# Mutating a nanobody against HypA

The target is the hydrogenase maturation nickel metallochaperone HypA from an unclassified Bacillota bacterium, possibly just one domain: MHDTFLFENIKKEVFAICEKIEIKKLTKMNVSVYEDSHVNEETLYHCLKETNNPLIGQWTKVEVEYNNPERLTAIINQVEGESFETSI

The starting nanobody is: QVKLQQSGGGLVQPGGSLRLSCAASESFFRTDVMGWYRQAPGNQRELVATITGGGTTNYADSVKGRFTISRDNAKNTVYLQMNNLEPGDTAVYYCNLERLLGPHSLALYWGQGTQVTVSS

In silico complex, binder last:
Amino acid sequence: MHDTFLFENIKKEVFAICEKIEIKKLTKMNVSVYEDSHVNEETLYHCLKETNNPLIGQWTKVEVEYNNPERLTAIINQVEGESFETSI
Amino acid sequence: QVKLQQSGGGLVQPGGSLRLSCAASESFFRTDVMGWYRQAPGNQRELVATITGGGTTNYADSVKGRFTISRDNAKNTVYLQMNNLEPGDTAVYYCNLERLLGPHSLALYWGQGTQVTVSS
Repeated sequence: MHDTFLFENIKKEVFAICEKIEIKKLTKMNVSVYEDSHVNEETLYHCLKETNNPLIGQWTKVEVEYNNPERLTAIINQVEGESFETSI
Repeated sequence: QVKLQQSGGGLVQPGGSLRLSCAASESFFRTDVMGWYRQAPGNQRELVATITGGGTTNYADSVKGRFTISRDNAKNTVYLQMNNLEPGDTAVYYCNLERLLGPHSLALYWGQGTQVTVSS
């Protein structure tokens, strides 16, 4: 079990958050995982980009912290993005 | 970056009460919206309560009359008072801050999560 479940959970949660609040471009995300996790900025970005979701692009910055004592879960610390224009 | 540190939670019997706290590392902006979400295993994270900078509150139907959200801007802290707890309230509770960064840009911050368990 080398973090496949963790990658999928992070992906699902981040996309659900972005959809609920109508973020169109994910510009930054920050997650906390366990210290020895194979989740890092590069692997997580690749995992997200492989979905071909238009939220993810070269504008997307992924940050990973290794300070979560729980092995099976990630903490989504921050999501930042550009929302749909609803008023100007 | 805003960091949200949660405390409070624990094990309680049905009918009991708990108070959750969430301290922010920075002062709240007047346009910040603070809230509490919860997630039971196998479920999506659901909204529990929100409070605006002006003090307007909103609650999920399942907790109305039992839960109260409040904020103390001087302490950079938001609270969730939970009364008459039921087994269905068992979940990990997350505090949330929604902050506008610009006309079309926003950030969401979450705390680390606090387990609440209601069991007989």

The site comprises a target helix, including Glu13 to Ile21, and the strand from Ile75 to Glu82. The nanobody's CDR3 loop and framework Trp110 run along that strand, pairing backbone to backbone. Its framework Lys3 and Arg45 form salt bridges with target Glu65 and Glu13. Numbering is sequential along each chain, with no antibody scheme.

All structures and outcomes here are a model's predictions, plausible but untested. Each round mutates the parent sequence, meaning the best design so far.

## Round 1: Leu106Met

In CDR3, Leu106 forms a backbone hydrogen bond with target Gly81. What happens with methionine?

The rank is essentially unchanged, so leucine stays. Methionine keeps the bond, which needs no particular side chain.

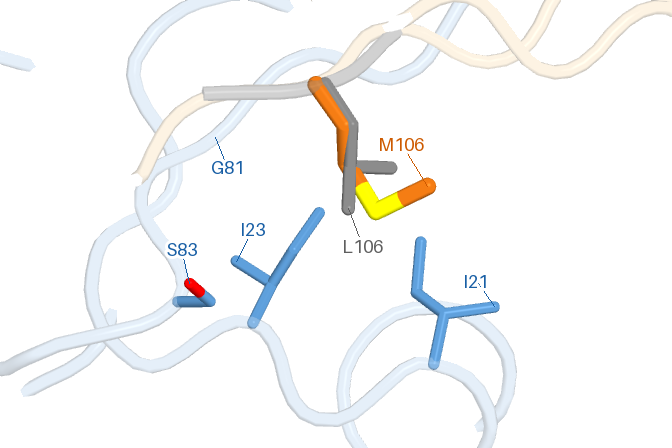
Leu106Met near target Ile21, Ile23, Gly81 and Ser83, with the old side chain gray, the new one orange and target residues blue. Each close-up shows one of several predicted models, with close polar atoms joined by dashes; the text goes by what most predictions agree on, which may be fewer bonds.

## Round 2: Leu106Pro

How does proline fare at this position, opposite target Gly81?

It is predicted to weaken binding greatly and is dropped. The model finds no reliable placement for the nanobody. Proline lacks an amide hydrogen and restricts the backbone, so it probably disrupts strand pairing.

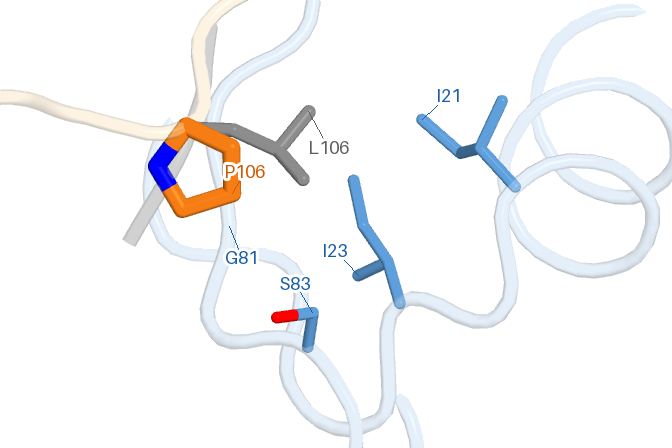
Leu106Pro, overlaid on the parent's pose, near target Ile21, Ile23, Gly81 and Ser83.

## Round 3: Leu108Trp

CDR3's Leu108 rests against target Ile21 and pairs with the backbone of Val79. What does a larger hydrophobic residue do?

The variant ranks lower and is set aside. Its binding position is uncertain, perhaps because the indole ring is too bulky for the space beside the target helix.

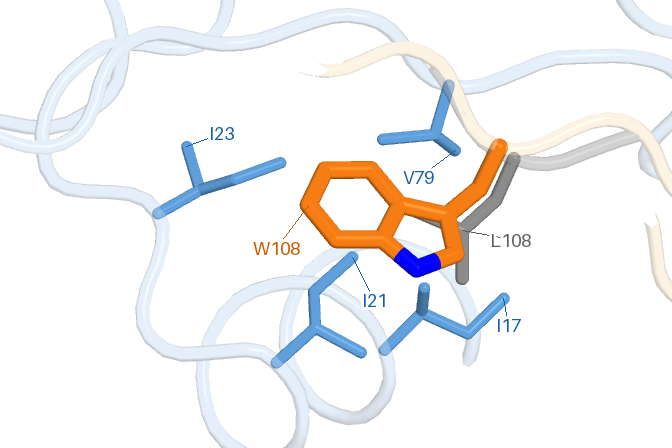
Leu108Trp near target Ile17, Ile21, Ile23 and Val79.

## Round 4: Leu101Val

Leu101, also in CDR3, leans on target Glu80. Does shortening it matter?

The change is computed to be about neutral, and the parent sequence stands. Valine still reaches Glu80, so leucine's extra carbon seems dispensable.

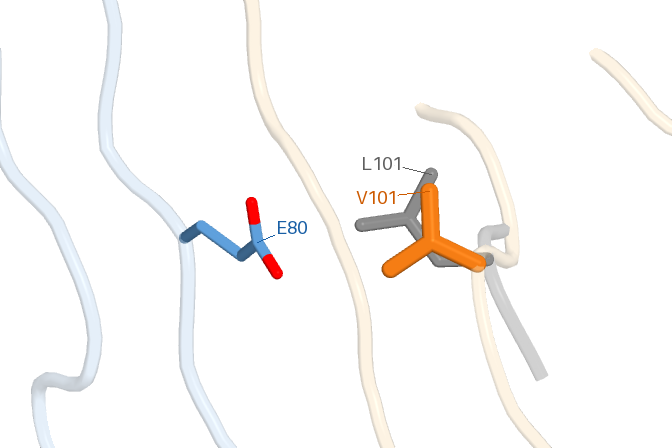
Leu101Val beside target Glu80.

## Round 5: His104Gly + Leu108Ser

CDR3's His104 pairs with the backbone of target Ser83, while Leu108 touches Ile21 and pairs with Val79. What if both shrink?

The pair is predicted to strengthen binding greatly and becomes the parent sequence. Both backbone pairings persist, and Gly104 adds another hydrogen bond to Ser83. Position 108 loses Ile21 and the nanobody's Trp110 loses Ile76, while its Gln1 and Tyr37 gain contact with target Gln78 and Lys20. The nanobody may be settling differently against the helix, but this round cannot credit either mutation alone.

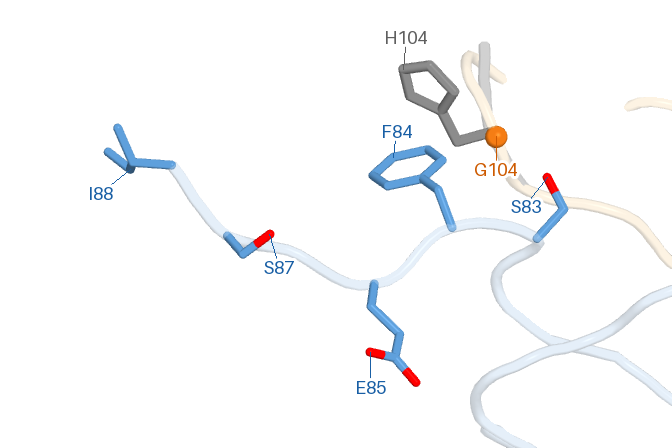
His104Gly near target Ser83, Phe84, Glu85, Ser87 and Ile88.

## Round 6: Ser108Phe

The nanobody's Ser108 holds only the backbone bond to target Val79. How does an aromatic ring compare?

Phenylalanine ranks far lower, so serine remains. The ring reaches Ile21 and the bond survives, but the nanobody's Tyr37 loses target Lys20. Bulk here may hold the framework away from the helix.

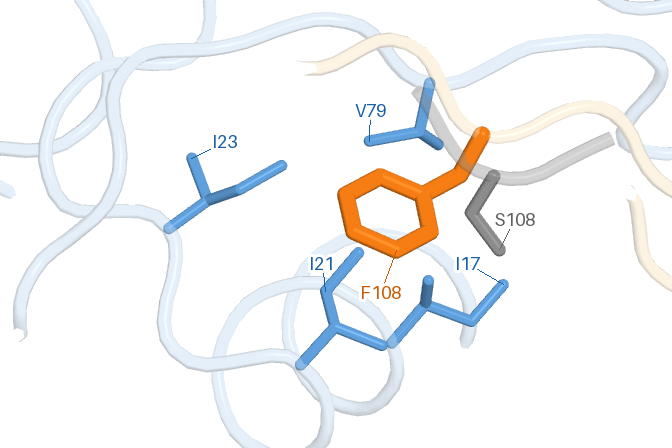
Ser108Phe near target Ile17, Ile21, Ile23 and Val79.

## Round 7: Gly104Ala

The backbone of the nanobody's Gly104 hydrogen-bonds to target Ser83. What does one methyl group change?

It is computed to be strongly unfavorable and is discarded. Alanine keeps those bonds and even touches target Phe84, so the contacts do not explain the drop.

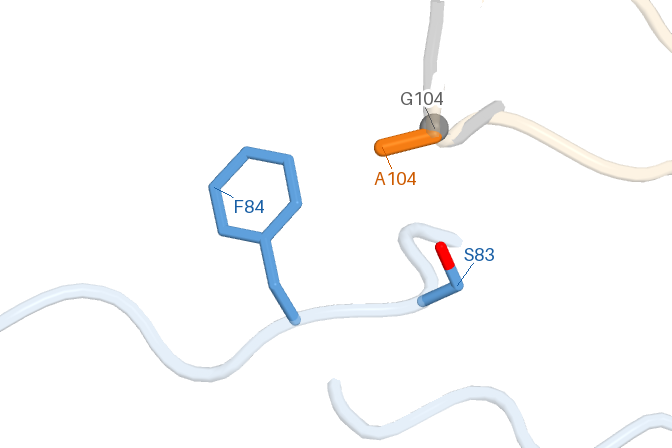
Gly104Ala beside target Ser83 and Phe84.

## Round 8: Glu98Arg

In the parent sequence, CDR3's Glu98 forms a salt bridge with target Lys20. What follows from reversing its charge?

The rank hardly moves, and glutamate stays. Arginine finds no lasting partner, and the nanobody's Gly104 loses one bond to target Ser83. The salt bridge apparently contributes little, as is common for exposed charge pairs.

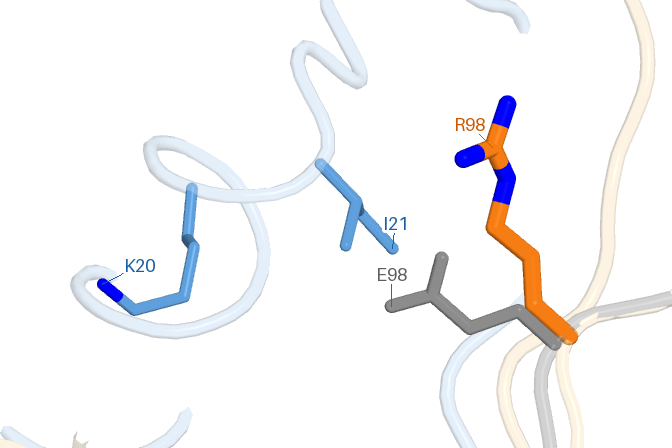
Glu98Arg near target Lys20 and Ile21.

## Round 9: Tyr109Val

Tyr109, at the end of CDR3, lies against target Gln78. How does valine, a good strand former, do here?

The model predicts much weaker binding, and tyrosine is retained. Valine still touches Gln78, and the nanobody's Leu106 gains target Ile21. The broad ring may cover Gln78 better, though the contacts alone do not account for the loss.

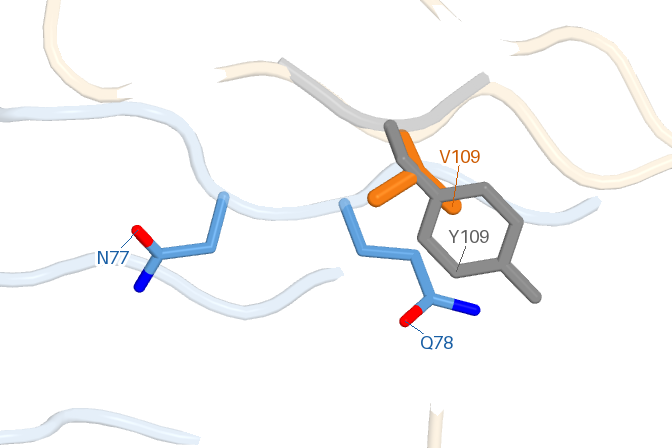
Tyr109Val beside target Asn77 and Gln78.

## Round 10: Ser105Tyr

CDR3's Ser105 only grazes target Gly81. What is the effect of a large polar ring?

Tyrosine ranks higher and joins the parent sequence. It lies across target Thr27, Glu80, Gly81 and Glu82 and hydrogen-bonds to Thr27 and Glu80, while the nanobody's Leu106 gains contact with Ser83. A ring tipped with a hydroxyl likely suits this polar face by both covering it and bonding to it.

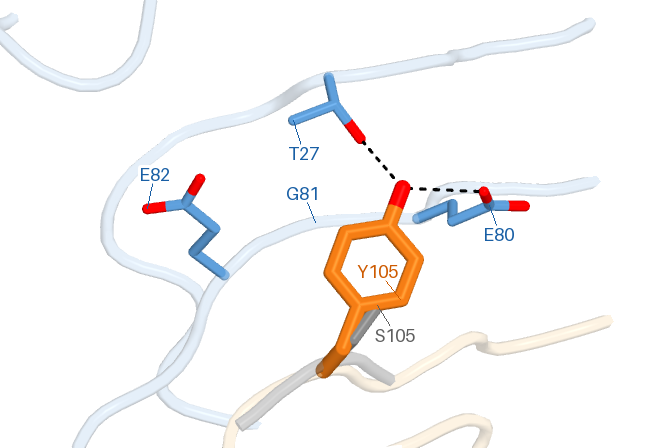
Ser105Tyr near target Thr27, Glu80, Gly81 and Glu82.

## Round 11: Ser108Thr + Tyr109Gly

The nanobody's Ser108 pairs with target Val79, and Tyr109 contacts Gln78. What happens when the first gains a methyl and the second loses its side chain?

The combination is computed to be highly unfavorable and is dropped. No dependable binding geometry emerges. Losing the ring would fit round 9, but threonine is not tested separately and may share the blame.

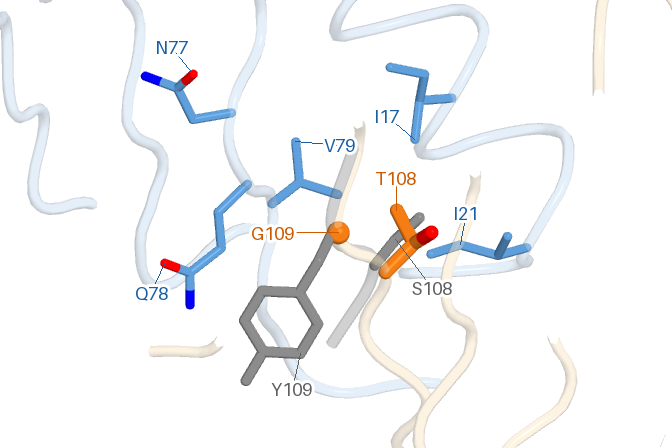
Ser108Thr + Tyr109Gly, overlaid on the parent's pose, near target Ile17, Ile21, Asn77, Gln78 and Val79.

## Round 12: Ser108Gly

The nanobody's Ser108 bonds to target Val79 through its backbone. How does the design fare without this side chain?

It ranks far lower, so serine stays. The bond persists, and the nanobody's Arg45 gains target Ile17, neither of which explains the fall. Glycine may leave the strand too flexible; with the aromatic results, this suggests a narrow size preference.

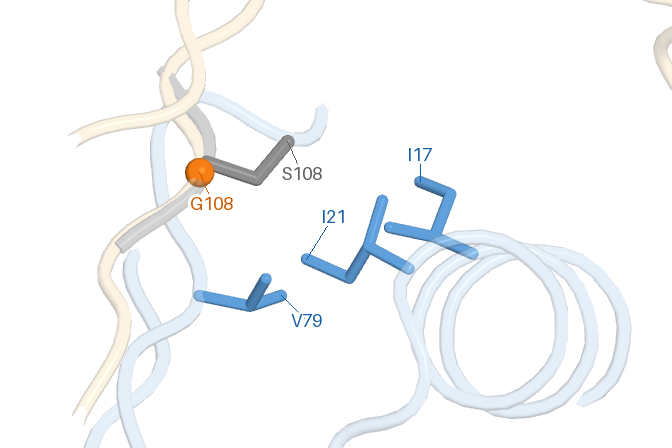
Ser108Gly near target Ile17, Ile21 and Val79.

## Round 13: Thr56Ser

Thr56, in CDR2, has no persistent contact with the target. Does removing its methyl matter?

Predicted binding is about the same, and the parent sequence is unchanged. Serine also stays clear of the interface.

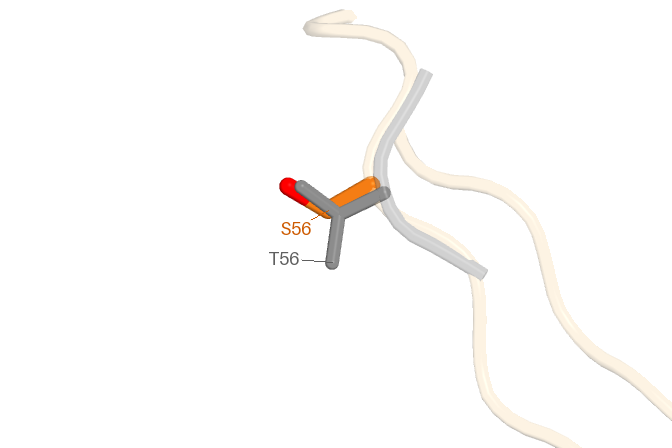
Thr56Ser, with no target residue close enough to draw.

## Round 14: Gly104His

The nanobody's Gly104 bonds to target Ser83 through its backbone. What does restoring the original histidine do?

The two rank about level, and glycine is kept. Histidine retains the backbone pairing, loses the additional bond and touches target Thr86, while the nanobody's Ala107 loses Glu80. This points to Leu108Ser as the main source of round 5's gain, although Tyr105 is now present too. It also shows that size alone cannot explain alanine's result.

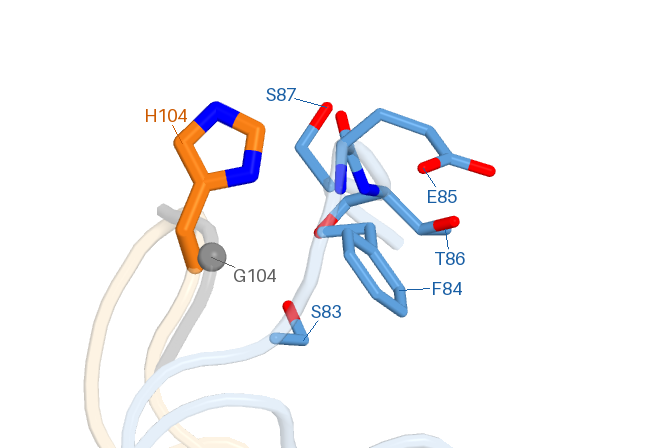
Gly104His near target Ser83, Phe84, Glu85, Thr86 and Ser87.

## Round 15: Ala107Thr

CDR3's Ala107 sits against target Glu80. How does threonine compare?

It is predicted to strengthen binding greatly and is carried forward. Threonine keeps that contact and hydrogen-bonds to target Gln78, Glu80 and the backbone of Val79. The nanobody's Gln44 and Leu106 also gain target Ala16 and Ile23. Threonine probably fits because it favors strands and offers a hydroxyl to polar neighbors.

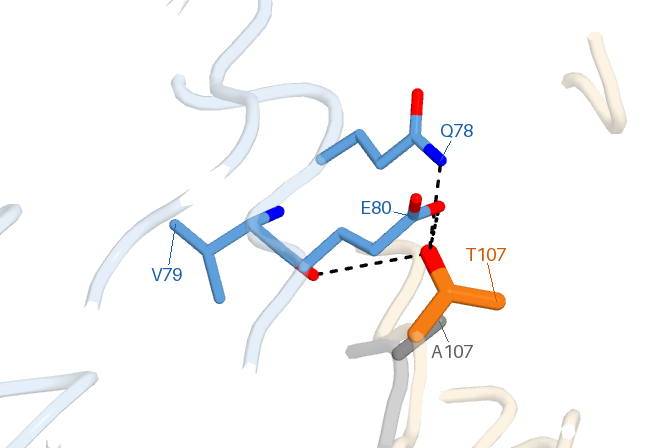
Ala107Thr beside target Gln78, Val79 and Glu80.

## Round 16: Leu106Gln + Ser108Arg

The nanobody's Leu106 now touches target Ile23 and Ser83 and pairs with Gly81, while Ser108 pairs with Val79. What do two long polar side chains do?

The variant ranks far lower and is not kept. The model cannot place it with confidence. Glutamine may suit Ile23 poorly, and arginine may crowd a bulky charge against the helix, but their effects cannot be separated.

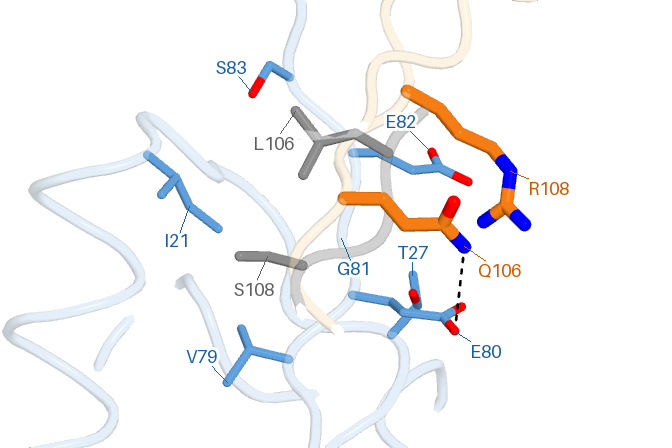
Leu106Gln + Ser108Arg near target Ile21, Thr27 and Val79 through Ser83.

## The resulting design

The best design, from round 15, carries His104Gly + Ser105Tyr + Ala107Thr + Leu108Ser and ranks far above the start, with a confidently modelled interface: QVKLQQSGGGLVQPGGSLRLSCAASESFFRTDVMGWYRQAPGNQRELVATITGGGTTNYADSVKGRFTISRDNAKNTVYLQMNNLEPGDTAVYYCNLERLLGPGYLTSYWGQGTQVTVSS

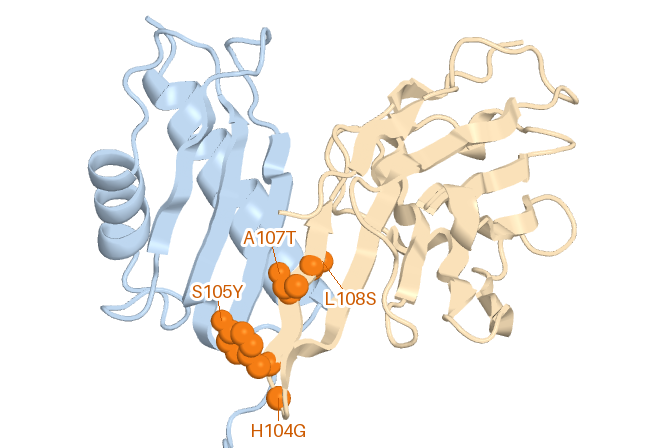
The final complex, with the target pale blue, the nanobody pale orange and side chains that differ from the start as orange spheres.

## What this target wants

The predictions favor a binder that extends the target's strand, with positions 104, 106, 108 and 110 pairing with the backbones of Ser83, Gly81, Val79 and Asn77. Between them, tyrosine at 105 and threonine at 107 supply hydrogen bonds around target Glu80, and tyrosine at 109 covers Gln78.

Toward the helix, they favor a small serine at 108 and leucine or methionine at 106. Glycine and histidine both serve at 104, and the mutations tried at 56, 98 and 101 matter little. The framework's Lys3, Gln39 and Arg45 provide polar contacts to target Glu65 and Glu13, though none is tested by mutation.

The predictions argue against proline at 106, aromatic rings or glycine at 108, alanine at 104 and trading Tyr109 for a small residue.